Target, a PrsW family intramembrane metalloprotease from Candidatus Woesebacteria (possibly one domain of it): MESYISKDLLIQEIFHGIFAIPFAYLLWKKTKSSKSALSVIALSYAIDLDHLVDYFAYYGVTFNLSEFLSGIYFELTRRAYVPFHAWEWVIALAFLSYKKGRKSVFTLILFALLPHLIYDSITVGSIVFYSIIYRASSGFTNLN

Starting nanobody, numbered sequentially along the chain: EVQLVESGGGLVQAGGSLRLSCVASGITHGLNHMAWYRQPPGNERDWVATILDDRLYYADSVKGRFTVSRDNAKNTLYLQMNSLEPEDTATYYCWDRDNYIWGQGTLVTVSS

Here is the predicted structure of the unmutated complex.
Amino acid sequence: MESYISKDLLIQEIFHGIFAIPFAYLLWKKTKSSKSALSVIALSYAIDLDHLVDYFAYYGVTFNLSEFLSGIYFELTRRAYVPFHAWEWVIALAFLSYKKGRKSVFTLILFALLPHLIYDSITVGSIVFYSIIYRASSGFTNLN
Amino acid sequence: EVQLVESGGGLVQAGGSLRLSCVASGITHGLNHMAWYRQPPGNERDWVATILDDRLYYADSVKGRFTVSRDNAKNTLYLQMNSLEPEDTATYYCWDRDNYIWGQGTLVTVSS
């Protein structure tokens, strides 16, 4: 019968965690904080919560976990809003991390977001797709 | 190595029918998460239909006319296209959603 968990989403999240490991290790070396390193791993998974924007754009206010995890709304809408998936945030976070220091929350988010976007760019074969300015210029049309 | 090969395209008159096949090789997880896309001449690829296990999803433009099915014994995904219109003219691709693998496509031309 119908699978609860989409293999696409599960496999993608596993690799997001793997790609975050070198960054978590580097942060641990610089701060000596295991809590910070684990936060980077956890945040790497949380970045994909922005799929809720794409989910609700199609399904409205109703929620079905199986449909959310399937990712089918990207096909149904032909759009990819994914507001956290943007190199522009990496640039802003790099600046804030420099100003606020390596123990700041901005450094944690940067260390989670950068490897996440690297993996996603490799997976879809496009770096420029994760520019939110570029996506906005196309009306947020999904890759095809 | 996963490979997808589409076939069954050709020239058909409006109102006609055609069945496309997508034969998969090197797949170890079955044809559980597959999709059909099409690329009209001079345009970008557009989503047609998706199968997720037992769930079927269709683009509004093809609902009621196109049907996706699969034959596990032959490792083949099918797209049955009925009541074809000139706007259905495109190169049709199958896509493995789990491995991000595309086939090379099969051309369907619908004449008026």

The site comprised the target's N-terminal stretch through Gln12, a largely helical patch from Ser66 to Arg78, Thr123 and Val124, and the C-terminus. Initially, the binder's Trp47, Thr50, Leu52 and Tyr57 covered target Ile72, Glu75 and Leu76, while binder Asp46, Arg55 and Arg97 formed salt bridges with target Arg78, Glu67 and Glu75, respectively. All structures and binding effects here were computed, not measured, however plausible they seem.

Each trial made substitutions in the reference, meaning the best design so far, and was compared with it.

## Trial 1: H33E and L52V

With H33E in CDR1 and L52V in CDR2, predicted affinity decreased sharply. Binder His33 had rested against target Lys7, and Leu52 against target Ile72. The variant could not be placed reliably, so any explanation is tentative: valine may have been too short, or glutamate repelled by nearby target Asp8.

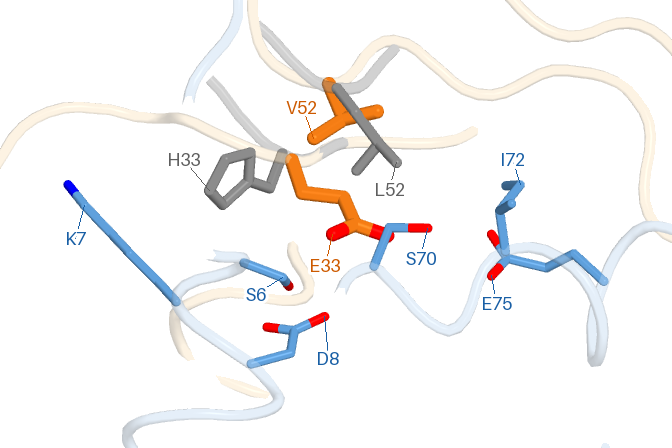
H33E and L52V laid onto the earlier pose near target Lys7, Asp8 and Ile72, with old side chains gray, new ones orange and target residues blue. Only one of the repeated predictions is pictured each time, with dashes for its possible hydrogen bonds; some don't hold up in repeat predictions, and the text doesn't count them.

## Trial 2: N32S and L52W

N32S in CDR1 and L52W in CDR2 were strongly disfavored by the calculation. Binder Asn32 had only grazed target Lys7, whereas Leu52 lay against target Ile72. Tryptophan may have fitted poorly there, but with no dependable pose the cause remained uncertain.

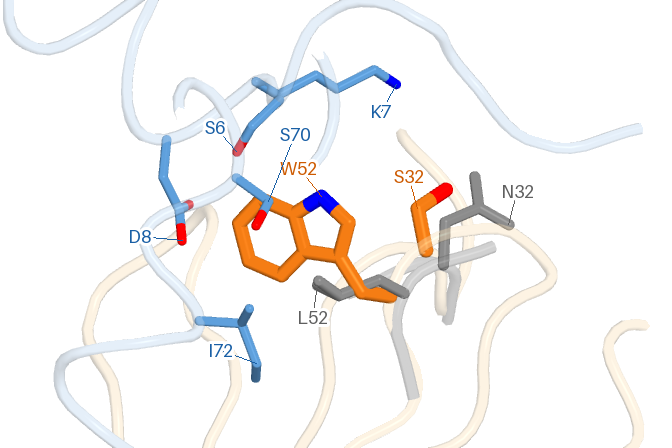
L52W and N32S laid onto the earlier pose near target Lys7 and Ile72.

## Trial 3: D53N and D54Y

Computed binding went down with D53N and D54Y in CDR2. Binder Asp53 had brushed target Ser3, and asparagine made similarly faint contact with target Glu2 through Tyr4. Neither residue at binder position 54 engaged the target steadily. These contacts did not explain the decline.

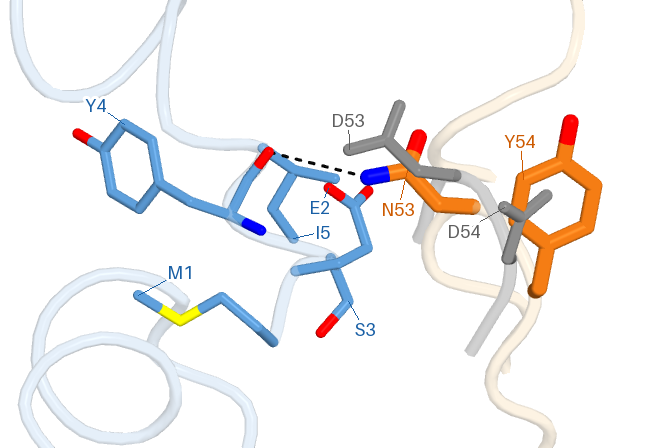
D53N and D54Y beside target Glu2, Ser3 and Tyr4.

## Trial 4: D98R and Y100N

D98R and Y100N in CDR3 left predicted affinity about the same. Binder Asp98 had sat near the like charge of target Asp8, but arginine hardly reached that residue. Asn100 lost most of the tyrosine's contact with target Thr123, and the pose shifted. Relief of repulsion may have offset lost packing. The starting design remained the reference.

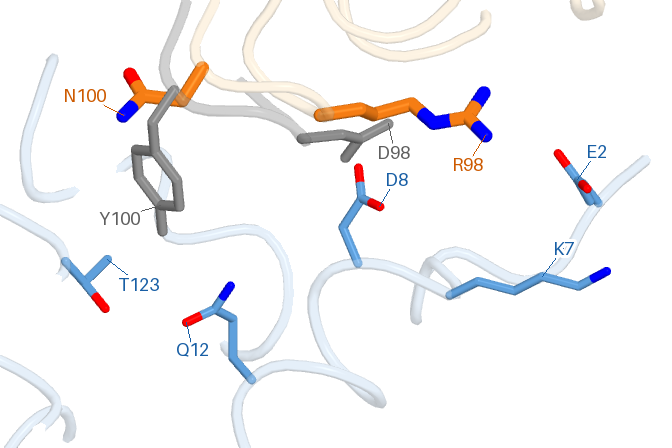
D98R and Y100N near target Asp8 and Thr123.

## Trial 5: D53T and A59D

Predicted affinity increased with D53T and A59D in CDR2. Binder Ala59 had scarcely reached target Arg78; aspartate formed a salt bridge with it, and binder Trp47 gained side-chain contact with the same arginine. Thr53 brushed target Tyr4 instead of Ser3. The new charge pair was the likelier cause, though it was not isolated. Both substitutions entered the reference.

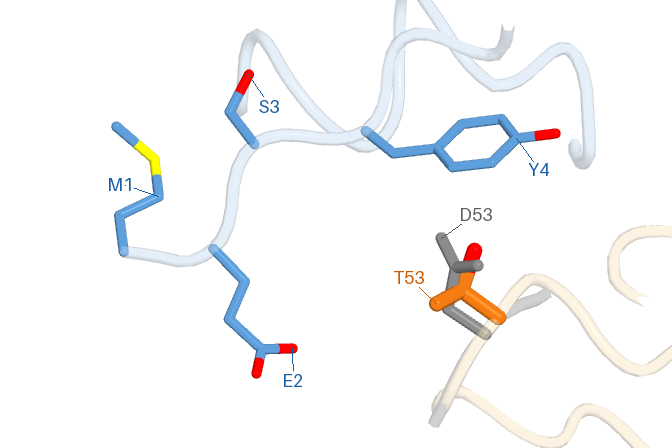
D53T beside target Ser3 and Tyr4.

## Trial 6: R55Y and Y57F

R55Y and Y57F in CDR2 sent computed binding far down. Binder Arg55 had hydrogen-bonded to target Ser66 and paired with Glu67, which also accepted a hydrogen bond from binder Tyr57. No reliable pose emerged, plausibly because the glutamate lost a positive charge and a hydroxyl partner at once.

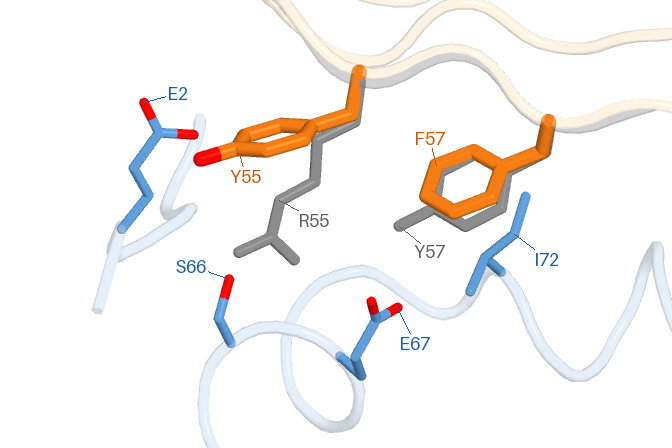
R55Y and Y57F laid onto the earlier pose near target Ser66, Glu67 and Ile72.

## Trial 7: D59A and D98T

The calculation was essentially indifferent to D59A in CDR2 combined with D98T in CDR3. Restoring alanine removed the salt bridge to target Arg78, and binder Trp47 lost its packing there. Thr98, however, shed the aspartate's clash of charges with target Asp8, lay against Asp8 and Leu9, and hydrogen-bonded through its backbone to target Gln12. Binder His29 also gained a hydrogen bond to Asp8. Gain and loss may have cancelled, and the reference stayed.

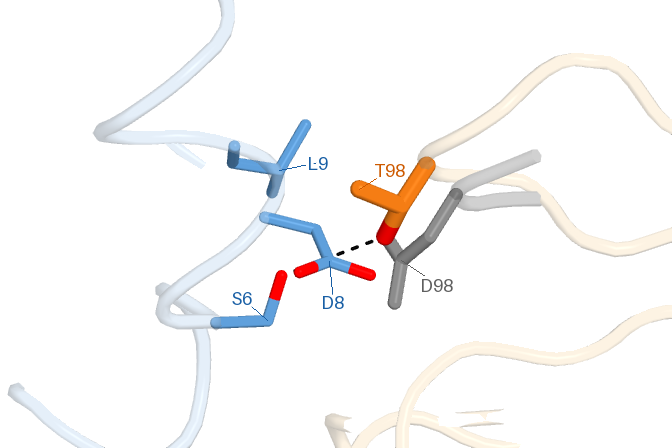
D98T near target Asp8 and Leu9.

## Trial 8: H33Q and D98T

H33Q in CDR1 and D98T in CDR3 were favored by the calculation. Binder His33 had leaned on target Ser6; glutamine kept that contact, reached target Leu9 and hydrogen-bonded to the backbone of target Tyr4. Thr98 again replaced a repelling charge beside target Asp8 and bonded to Gln12, this time with binder Asp59 retained. Neutral polar residues seemed to suit this acidic spot, and both were carried forward.

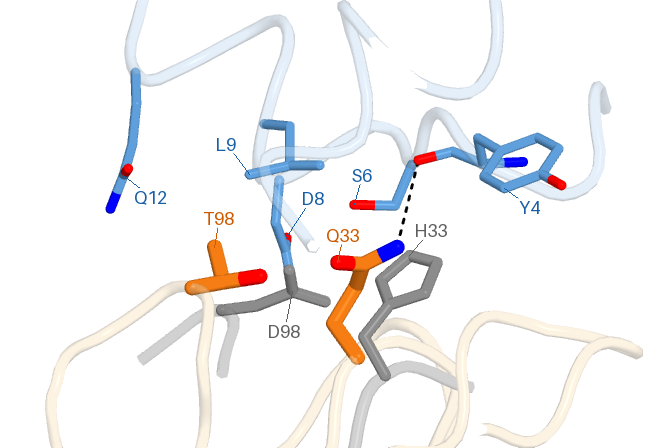
D98T and H33Q among target Tyr4, Ser6, Asp8, Leu9 and Gln12.

## Trial 9: H29Y and L52H

Computed binding fell steeply with H29Y in CDR1 and L52H in CDR2. Tyr29 lost the histidine's contact with target Asp8. His52 kept the leucine's contact with target Ile72 but left Tyr4, meeting target Ser70 and hydrogen-bonding to Glu67. The pose shifted, detaching binder Gln33 from target Ser6 and Leu9 and breaking binder Arg45's backbone bond to target Asn144. The new contacts apparently could not repay these losses.

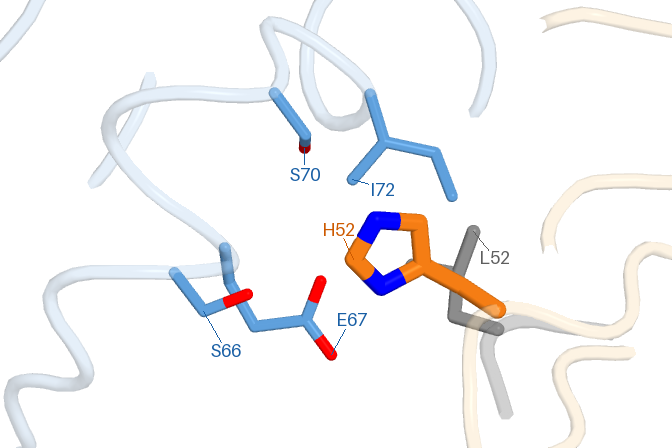
L52H near target Glu67, Ser70 and Ile72, with the old binder laid onto the new pose.

## Trial 10: R55Y and Y100I

Predicted affinity decreased with R55Y in CDR2 and Y100I in CDR3. Tyr55 still lay against target Tyr4 but lacked the arginine's hydrogen bond to it and salt bridge to target Glu67. Ile100 only skimmed target Thr123, where tyrosine had covered both Thr123 and Val124. Either loss could have contributed.

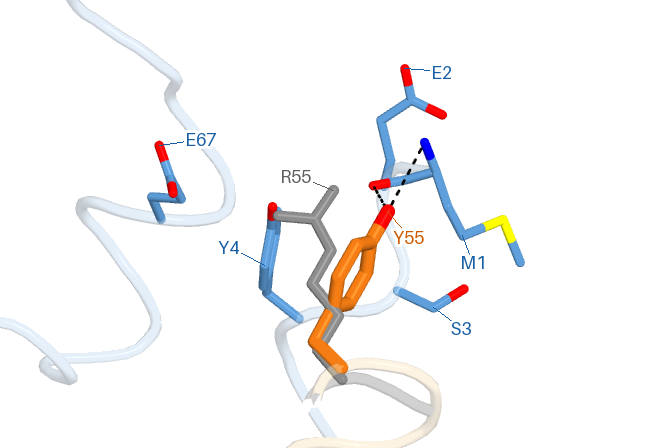
R55Y near target Tyr4 and Glu67.

## Trial 11: T53V and Y100D

The calculation heavily disfavored T53V in CDR2 with Y100D in CDR3. In the reference, binder Thr53 hydrogen-bonded to the backbone of target Ser3; valine, similar in shape but lacking a hydroxyl, merely rested against Ser3 and Tyr4. Asp100 lost the tyrosine's hold on target Thr123 and Val124. The pose moved, and contacts with target Asp8, Leu9 and Asn144 were lost, suggesting that the damage spread beyond the substituted positions.

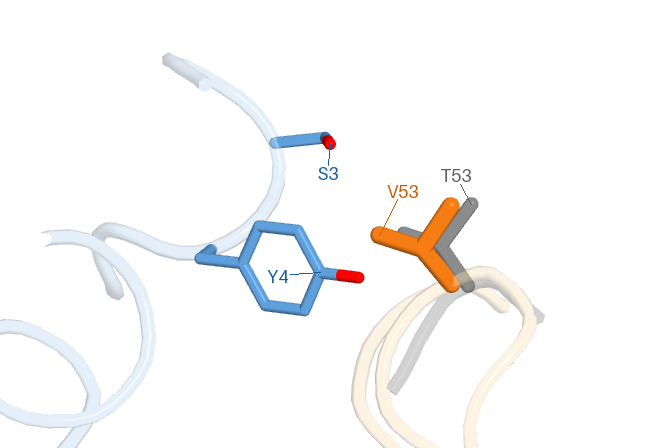
T53V beside target Ser3 and Tyr4, with the old binder laid onto the new pose.

## Trial 12: T50P and Y57F

T50P and Y57F in CDR2 brought a large decrease in predicted affinity. Binder Thr50 and Tyr57 had flanked target Ile72, hydrogen-bonding to target Glu75 and Glu67, respectively. The variant lacked both hydroxyls and had no trustworthy pose; proline may also have distorted the strand. Y57F had now accompanied a steep decline twice, though never alone.

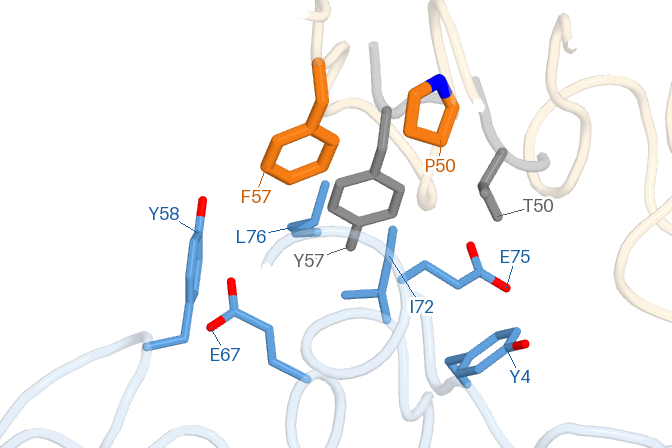
Y57F and T50P near target Glu67, Ile72 and Glu75.

## Trial 13: R97K and Y100W

With R97K and Y100W in CDR3, computed binding went down sharply. Lys97 preserved the salt bridge to target Glu75 but lost the arginine's packing there and its hydrogen bond to the backbone of target Ser70. Trp100 covered target Thr123 and Val124 as tyrosine had, while contacts elsewhere with target Asp8, Leu9 and Asn144 were lost. Charge alone seemed insufficient at position 97, where arginine's broad guanidinium group could serve several partners, although tryptophan's bulk may also have mattered.

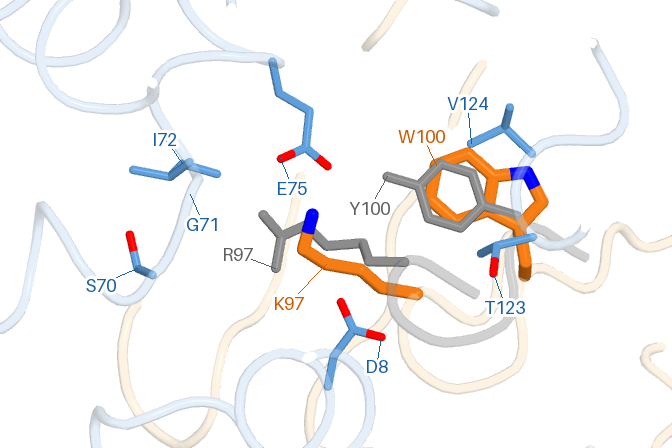
R97K and Y100W near target Ser70, Glu75, Thr123 and Val124.

## Trial 14: L52Y and W95K

Computed binding went up with L52Y in CDR2 and W95K in CDR3. Binder Leu52 had touched target Tyr4 and Ile72; tyrosine lay against Tyr4 and Ser70 and hydrogen-bonded to the Tyr4 backbone. Binder Trp47 picked up contact with Ile72, and binder Gln33 moved from target Ser6 and Leu9 to Asp8. Trp95 had only grazed target Glu75, and lysine found no steady partner. Tyrosine's reach and hydroxyl may explain why it fared differently from valine, tryptophan and histidine, but Lys95 could have contributed. Both substitutions joined the reference.

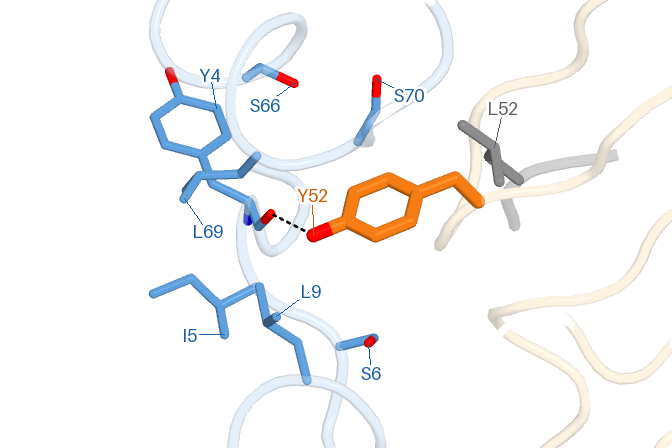
L52Y near target Tyr4 and Ser70.

## Trial 15: H29Y and D54S

Predicted affinity was little changed by H29Y in CDR1 and D54S in CDR2. Tyr29 kept contact with target Lys7 and reached Ile11, but gave up the histidine's hydrogen bond to Asp8. Ser54 hydrogen-bonded to target Glu2, where aspartate had made no lasting contact. The exchange appeared roughly even, hinting that H29Y alone did not explain trial 9. Neither substitution was kept.

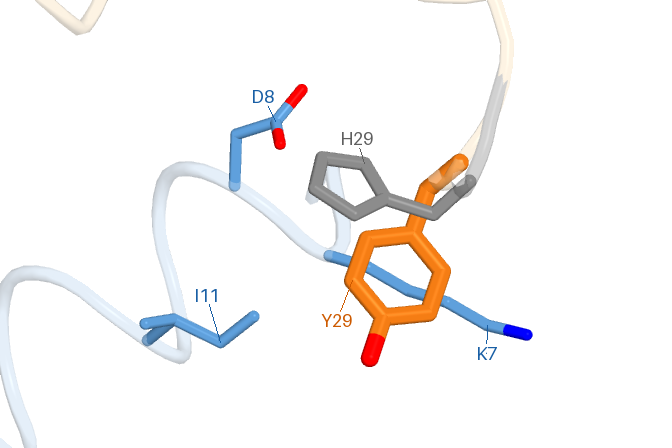
H29Y near target Lys7, Asp8 and Ile11.

## The resulting design

The best design came from trial 14 and carried H33Q, L52Y, D53T, A59D, W95K and D98T. Its predicted affinity was far above that of the start, and its interface was modelled with confidence.

Final sequence: EVQLVESGGGLVQAGGSLRLSCVASGITHGLNQMAWYRQPPGNERDWVATIYTDRLYYDDSVKGRFTVSRDNAKNTLYLQMNSLEPEDTATYYCKDRTNYIWGQGTLVTVSS

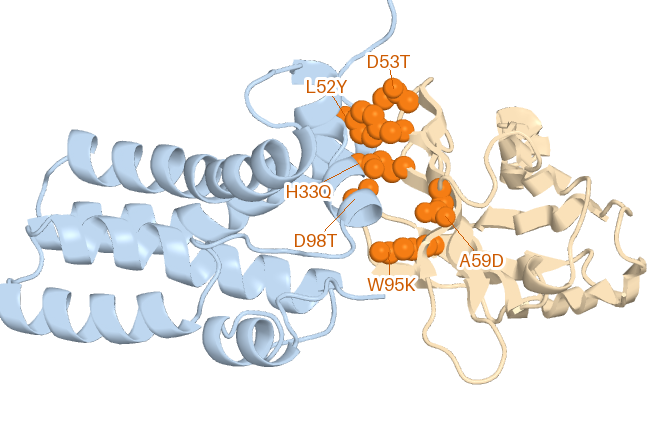
The whole final complex, with the target pale blue, the binder pale orange and side chains that differ from the start as orange spheres.

The predictions favored an interface centered on target Ile72, Glu75 and Leu76, covered by binder Trp47, with Thr50 and Tyr57 also against Ile72. The surrounding charges called for specific partners: aspartates at binder positions 46 and 59 for target Arg78, arginine at 97 for Glu75 and the Ser70 backbone, and tyrosine at 57 for Glu67. Along the target's N-terminal stretch, they favored hydrogen-bonding side chains, with tyrosine at 52 and threonine at 53 meeting the backbone, and histidine at 29, glutamine at 33 and threonine at 98 beside Asp8. At the edges, binder Tyr100 covered target Thr123 and Val124, while framework Glu44, Arg45 and Trp102 held target Asn144.

Since substitutions came in pairs, the cautions are inferences. The predictions argued against acidic residues near target Asp8, removing hydroxyls at binder positions 50, 53 or 57, and replacing Arg55 with tyrosine, although Arg55 made no steady contact in the final model. They also discouraged assuming that similar residues are interchangeable, such as lysine for arginine at 97 or another aromatic ring for tyrosine at 52.